# Reshaping a minibinder against HPr

The starting design is an 86-residue helical minibinder that rests its second and third helices against HPr, the phosphocarrier protein of the bacterial phosphotransferase system. All structures and binding outcomes here are computed, not measured.

Target sequence: MDNSTHTLEKTVSIVNELGLHARAAAKLAAVAGRASGGAWLISNRQAVDATSVIDILTLACSRGMTVTLKVDSAADSHILEEMAVLVNNGFGE

Starting design: MSKKTKEELIEKLLKLIEKALKEKFGFDEIDEEFKELIYSVVKRAIENYGKDSKKYLKKIRKILDRNFPDEADVIMEPLEKEFEEQ

Backbone model:
């Protein structure tokens, strides 16, 4: 049984001081853009396209908030992992 | 608007906005992360063409004013003019 093939969502916390500001949003969008299917950022039941910088900015995610990262296809599980690492790493800030 | 026509308008507006930014601020080249932001703005504006487009552009302008106060007018003016003739 391969647990990685069923992981399409990950919940992560925003840890960097400035949160999902423009540079952080651009980094997340670049990783998400490598997904073959859809990639999403979810906060408070509002989902936006994680490949779109302006869409990410509309959520106004701040330090301390919990967000959910999602991909539509199991083929993109490695992209989901990369997105989660990026967020957990505070976008390298 | 057809998919091909939308793509052509996106490319036109991207070129106009990038040229305006270079001219006003003296940029030799625009940073790739900033290009991705501009692309996302233009793409979403065109996708919302005709349906509450002015309301959507005001929402985007507020976000850009907060995040990029010096560049927001240069980015948004070509979009607002394109939709003004509706």
């Amino acid at each position: 049984m391969d647990n990685s093939t069923h992981t399409l969502e990950k919940t992560v916390s925003i840890v960097n001081e400035l949160g999902l500001h423009a540079r952080a949003a651009a980094k997340l969008a670049a990783v998400a853009g490598r997904a073959s299917g859809g990639a999403w950022l979810i906060s408070n039941r509002q989902a936006v396209d994680a490949t779109s910088v302006i869409d990410i900015l509309t959520l106004a995610c701040s330090r301390g908030m919990t967000v959910t990262l999602k991909v539509d296809s199991a083929a993109d599980s490695h992209i989901l992992e990369e997105m989660a690492v990026l967020v957990n790493n505070g976008f390298g800030e | 608007m057809s998919k091909k026509t939308k793509e052509e308008l996106i490319e036109k507006l991207l070129k106009l906005i990038e040229k305006a930014l270079k001219e006003k601020f003296g940029f030799d080249e625009i940073d790739e992360e900033f290009k991705e932001l501009i692309y996302s703005v233009v793409k979403r504006a065109i996708e919302n063409y005709g349906k509450d487009s002015k309301k959507y552009l005001k929402k985007i302008r507020k976000i850009l004013d907060r995040n990029f106060p010096d560049e927001a007018d240069v980015i948004m003016e070509p979009l607002e003019k394109e939709f003004e003739e509706q």

The binder's Ser40, Val41, Arg44, Ile60 and Ile63 gather around the target's Ile54, and Arg44 also forms salt bridges with the target's Asp49 and Asp55. Nearby, binder residues Leu37, Glu33 and Phe68 meet the target's Val53, Ala26 and Ala22, respectively.

## Round 1: Y39H

Following Y39H, the target is predicted to be bound about as well as by the starting design. Neither tyrosine nor histidine at this helix 2 position keeps steady contact with HPr. The start remains the running best.

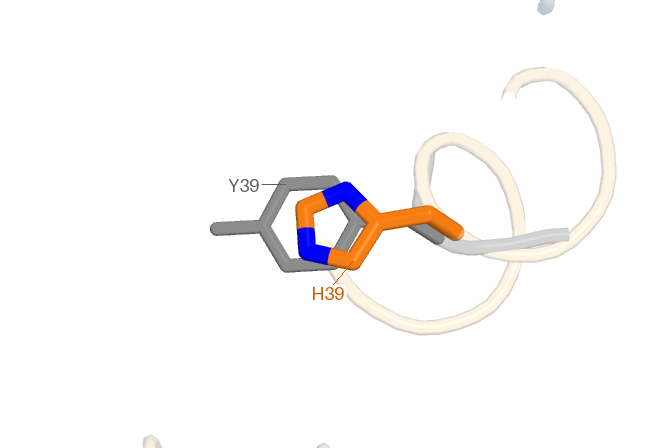
Y39H, with the old side chain gray and the new one orange; target residues, blue in these close-ups, are too distant to appear. Each close-up shows one of several predicted models, with close polar atoms joined by dashes; a bond that most other predictions lack is treated as absent in the text.

## Round 2: E33D, I60Y and I63T

If E33D, I60Y and I63T are made, the binder is expected to bind far better. On helix 2, Asp33 keeps its predecessor's contact with the target's Ala26. On helix 3, the smaller Thr63 still meets the target's Ile54, Leu57 and Thr58, while Tyr60 retains Ile54, reaches Thr58 and hydrogen-bonds to Asp55.

The binder's Leu37 and Leu64 also gain contact with Ile54, though Arg44 loses it. A snugger fit may explain the gain, but no single replacement can take the credit. All three carry forward.

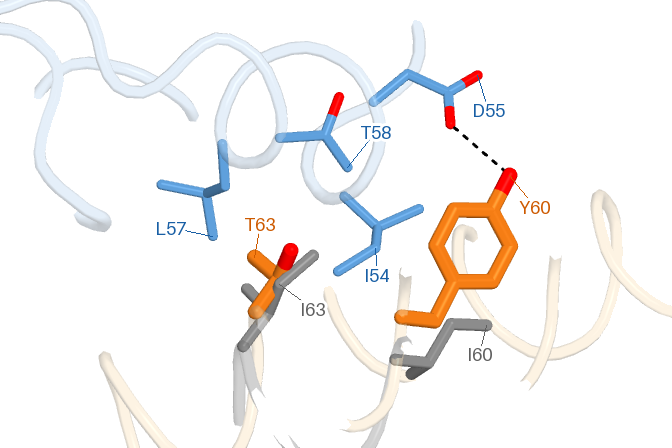
I60Y and I63T beside the target's Ile54, Asp55, Leu57 and Thr58.

## Round 3: L37W

The predicted outcome for L37W, against the running best, is a large loss. Leu37 on helix 2 nestles against the target's Val53 and Ile54, whereas the tryptophan variant has no reliable placement on HPr. Its double ring is probably too bulky, and leucine stays.

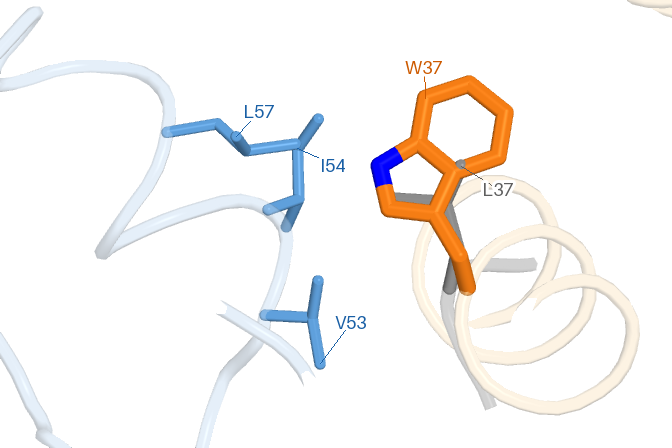
L37W with the target's Val53, Ile54 and Leu57.

## Round 4: R44E, K59E and F68Q

In terms of predicted binding, combining R44E, K59E and F68Q is a big step backward. Previously, the binder's Arg44 paired with the target's Asp55, Lys59 lay against Thr58, and Phe68 met Ala22. The variant finds no convincing pose and is dropped. Charge repulsion near Asp55 is plausible, but this round cannot separate the causes.

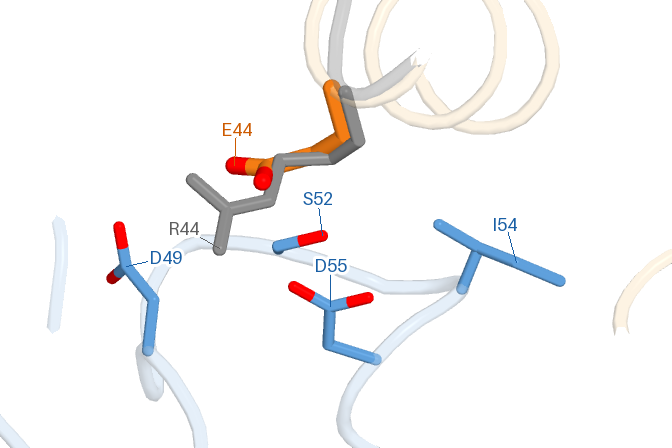
R44E, laid onto the earlier design's pose, near the target's Asp49, Ser52, Ile54 and Asp55.

## Round 5: L37E, V41I and R66K

Together, L37E, V41I and R66K yield a binder predicted to grip far less firmly than the running best. The binder's Leu37 and Val41 had covered the target's Ile54, and Arg66 had hydrogen-bonded to the backbone of Leu57. Now the docking is uncertain. Charge on a greasy patch is one suspect, and none of the three is kept.

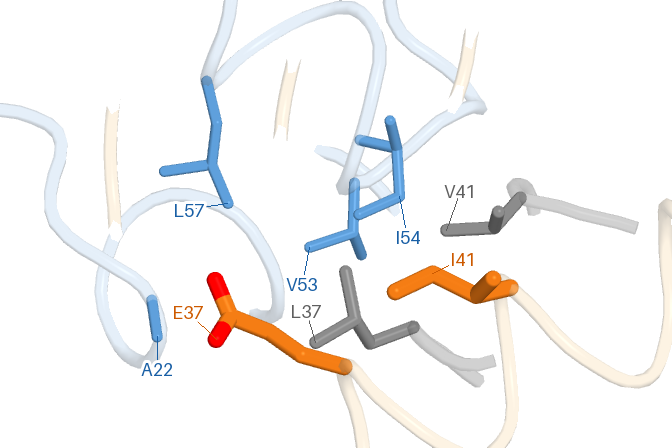
L37E and V41I with the target's Ala22, Val53, Ile54 and Leu57.

## Round 6: F68L

Following F68L, HPr is predicted to be bound better than by the running best. This binder loop position gives up steady contact with the target's Ala22. Elsewhere, the binder's Asp31 gains a salt bridge to the target's Arg23, while Tyr60 lets go of Asp55 and Thr58. The smaller side chain may let the binder settle differently, though these contacts don't clearly explain the gain. Leu68 carries forward.

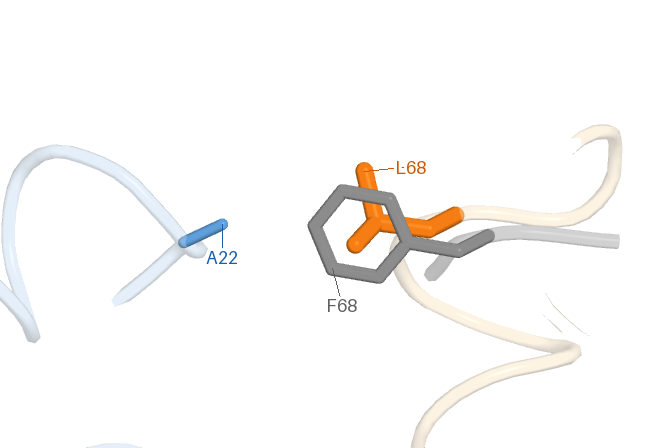
F68L beside the target's Ala22.

## Round 7: L37E

If L37E is made alone, the binder is expected to bind far worse. Leu37 now touches the target's Val53, Ile54 and Leu57, and glutamate leaves no dependable pose, probably because burying a carboxylate there is costly. Given the tryptophan result, this spot seems to need both hydrophobicity and moderate size. Leucine remains.

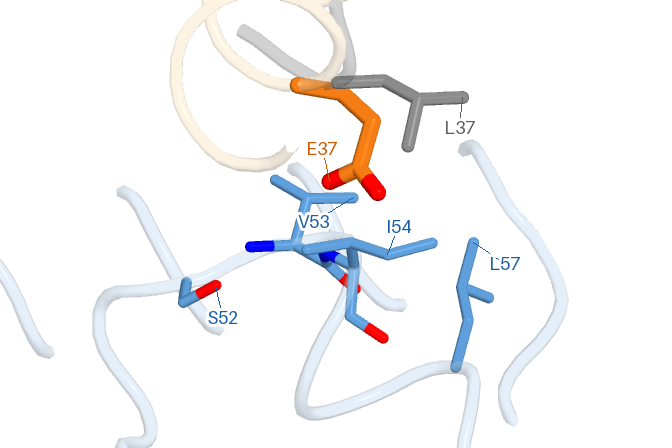
L37E, laid onto the earlier design's pose, near the target's Ser52, Val53, Ile54 and Leu57.

## Round 8: S40V

The computed outcome for S40V is a heavy loss against the running best. Ser40 on helix 2 fits against the target's Ser52, Val53 and Ile54 and hydrogen-bonds to the Ile54 backbone. Valine is branched and lacks the hydroxyl, which may be why the variant cannot be placed with confidence. It is discarded.

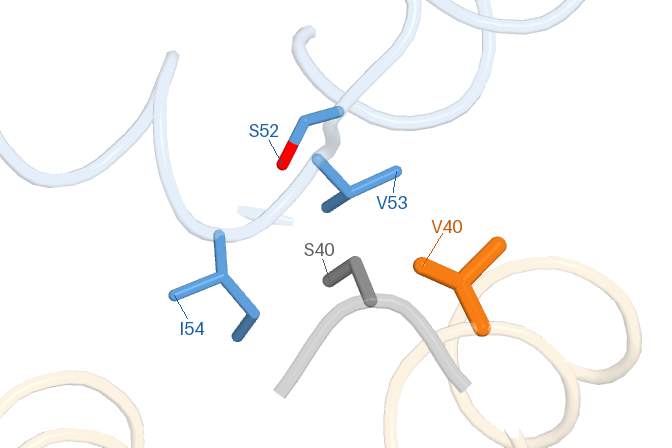
S40V with the target's Ser52, Val53 and Ile54.

## Round 9: S40M

In terms of modelled binding, S40M is a major step backward from the running best. Flexible methionine also leaves the pose unresolved. Like valine, it is larger than serine and cannot replace its hydrogen bond to the target's backbone, so size, polarity or both may matter. Serine stays.

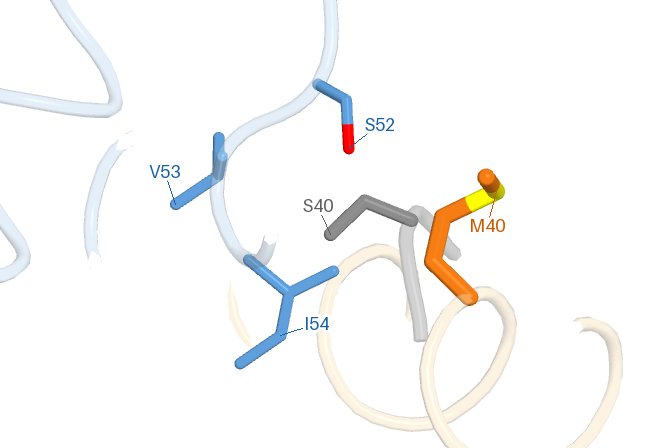
S40M beside the target's Ser52, Val53 and Ile54.

## Round 10: R44M

R44M yields a binder predicted to grip less firmly than the running best. Arg44 on helix 2 bridges to the target's Asp49 and Asp55 and leans on Ile54, while methionine only grazes Ser52 and Asp55. The binder's Tyr60 recovers its contacts with Asp55 and Thr58, apparently too little to offset the missing charge. Arginine is retained.

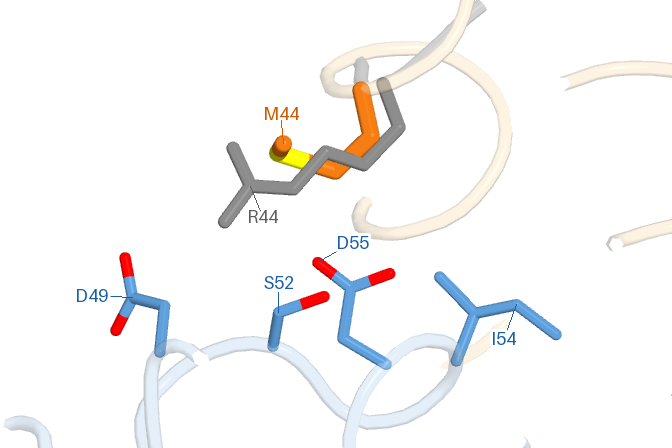
R44M with the target's Asp49, Ser52, Ile54 and Asp55.

## Round 11: R44A

Following R44A, HPr is expected to be bound worse than by the running best. Alanine forms no salt bridges and just brushes the target's Ile54. The binder's Tyr60 again reaches Asp55 and Thr58, but Asp31 loses the target's Arg23. Long and short neutral replacements both fall behind, pointing to charge, so Arg44 stays.

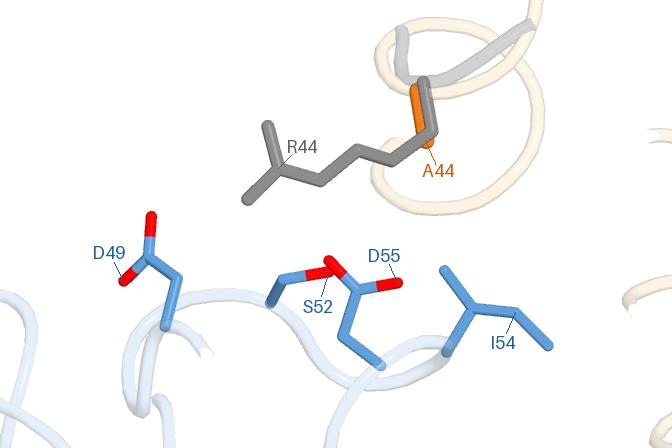
R44A near the target's Asp49, Ser52, Ile54 and Asp55.

## Round 12: E36L

If E36L is made, the binder is predicted to bind better. Glu36 on helix 2 only skims the target's Val53, whereas leucine settles against Ala29, Ala30 and Val53. Those small nonpolar residues offer a carboxylate nothing to pair with, so covering them with leucine likely helps. Although the binder's Leu37 loses touch with Ile54, this becomes the running best.

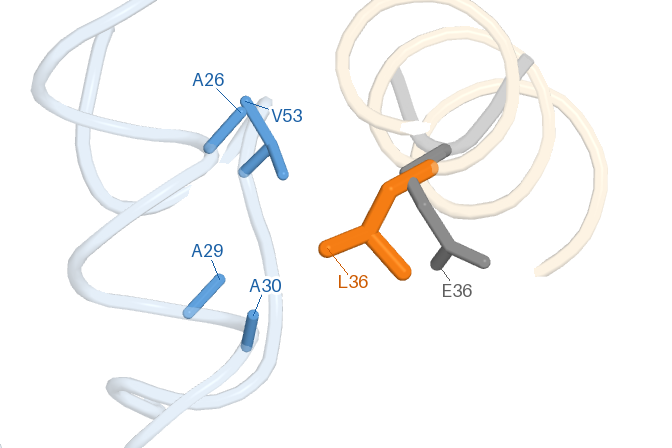
E36L with the target's Ala26, Ala29, Ala30 and Val53.

## Round 13: L16K, G26K and E85G

The predicted outcome for L16K, G26K and E85G, against the running best, is a wash. These binder positions lie in helix 1, a loop and helix 4, and none holds a lasting contact with HPr before or after. They are not carried forward.

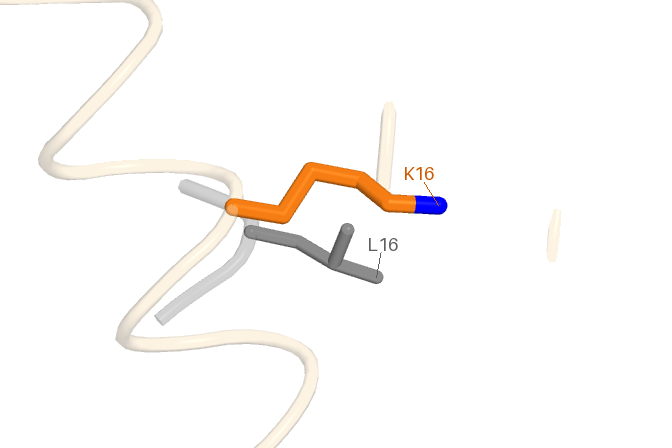
L16K, with no target residue near enough to draw.

## Round 14: K55A

In terms of computed binding, K55A is roughly neither a gain nor a loss. The binder's Lys55 belongs to helix 3, but neither it nor alanine steadily engages the target. The running best is unchanged.

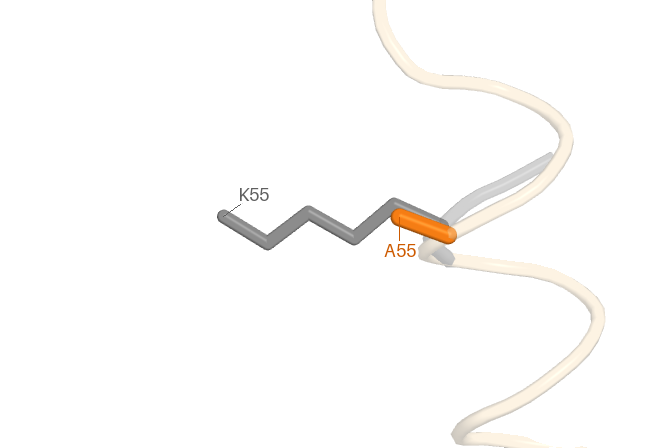
K55A, with no target residue within drawing range.

## Round 15: R44E

R44E alone yields a binder predicted to grip far less firmly than the running best. Glutamate hydrogen-bonds to the target's Ser52, but forfeits arginine's salt bridges and puts negative charge close to Asp55. The binder's Leu36 loses Ala29 and Val53, and Asp33 shifts from Ala26 to pair with the target's Lys27. Repulsion probably explains why this costs more than the neutral replacements. It is rejected.

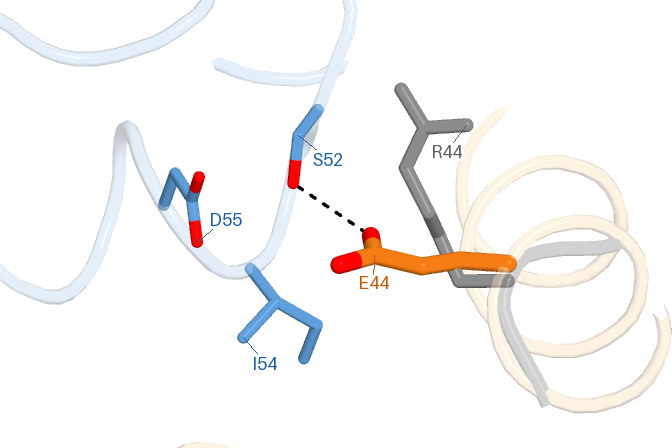
R44E, with the old binder laid onto the new pose, near the target's Ser52, Ile54 and Asp55.

## Round 16: R44F

Following R44F, HPr is predicted to be bound worse than by the running best. Phenylalanine rests on the target's Ser52 but cannot pair with either aspartate. The binder's Leu37 regains Ile54 and Tyr60 bonds to Asp55, yet neither seems to replace the positive charge. Arginine stays.

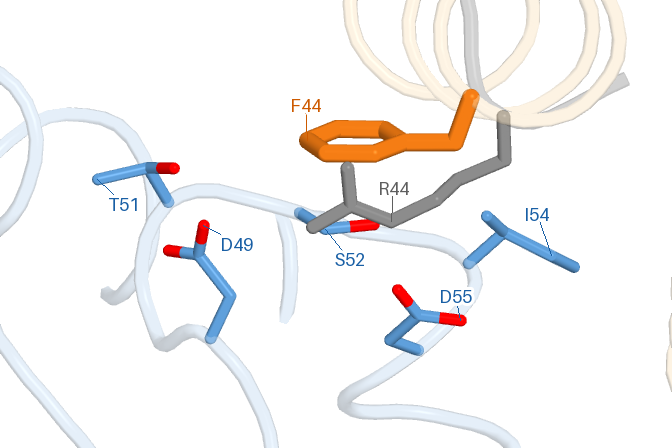
R44F with the target's Asp49, Thr51, Ser52, Ile54 and Asp55.

## Round 17: D33M, L36F and R66L

If D33M, L36F and R66L are made, the binder is expected to bind worse. Met33 touches the target's Arg23, Ala26 and Lys27 but lacks aspartate's salt bridge to Arg23. Phe36 covers the same residues as leucine, and Leu66 drops arginine's hydrogen bond to the target's Leu57 backbone. The lost polar contacts may be responsible, though none is tested separately. The set is dropped.

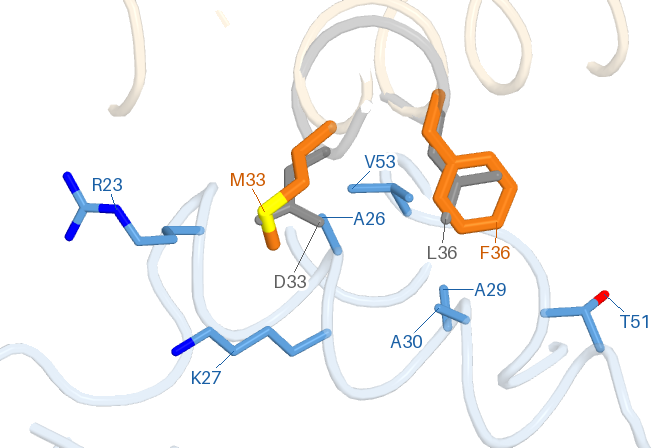
D33M and L36F near the target's Arg23, Ala26, Lys27, Ala29, Ala30 and Val53.

## What HPr wants from a binder

The best design comes from round 12 and carries E33D, E36L, I60Y, I63T and F68L. It is predicted to bind far better than the start, with a confidently modelled interface.

Final design: MSKKTKEELIEKLLKLIEKALKEKFGFDEIDEDFKLLIYSVVKRAIENYGKDSKKYLKKYRKTLDRNLPDEADVIMEPLEKEFEEQ

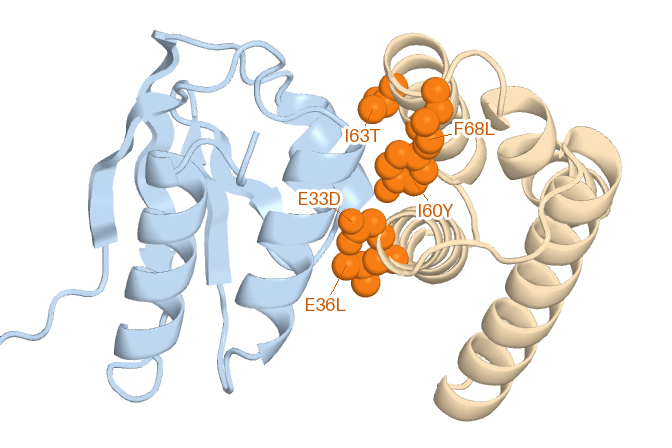
The final complex, with HPr pale blue, the binder pale orange and side chains that differ from the start as orange spheres.

The predictions favor a close, mostly nonpolar fit around the target's Val53, Ile54 and Leu57, supplied by the binder's Leu37, Val41, Tyr60, Thr63 and Leu64. Leu36 extends that cover to the target's Ala29 and Ala30. Leucine is also preferred to phenylalanine at binder position 68, which meets the target's Ala22 in the final model.

Among polar contacts, they favor a small Ser40 bonding to the target's Ile54 backbone and a positive Arg44 facing Asp49 and Asp55. The binder's Asp31 and Asp33 pair with the target's Arg23, and Arg66 bonds to the Leu57 backbone, though their individual worth is untested.

On the binder, the predictions argue against great bulk or negative charge at position 37, larger nonpolar side chains at 40, and neutral or, above all, acidic residues at 44.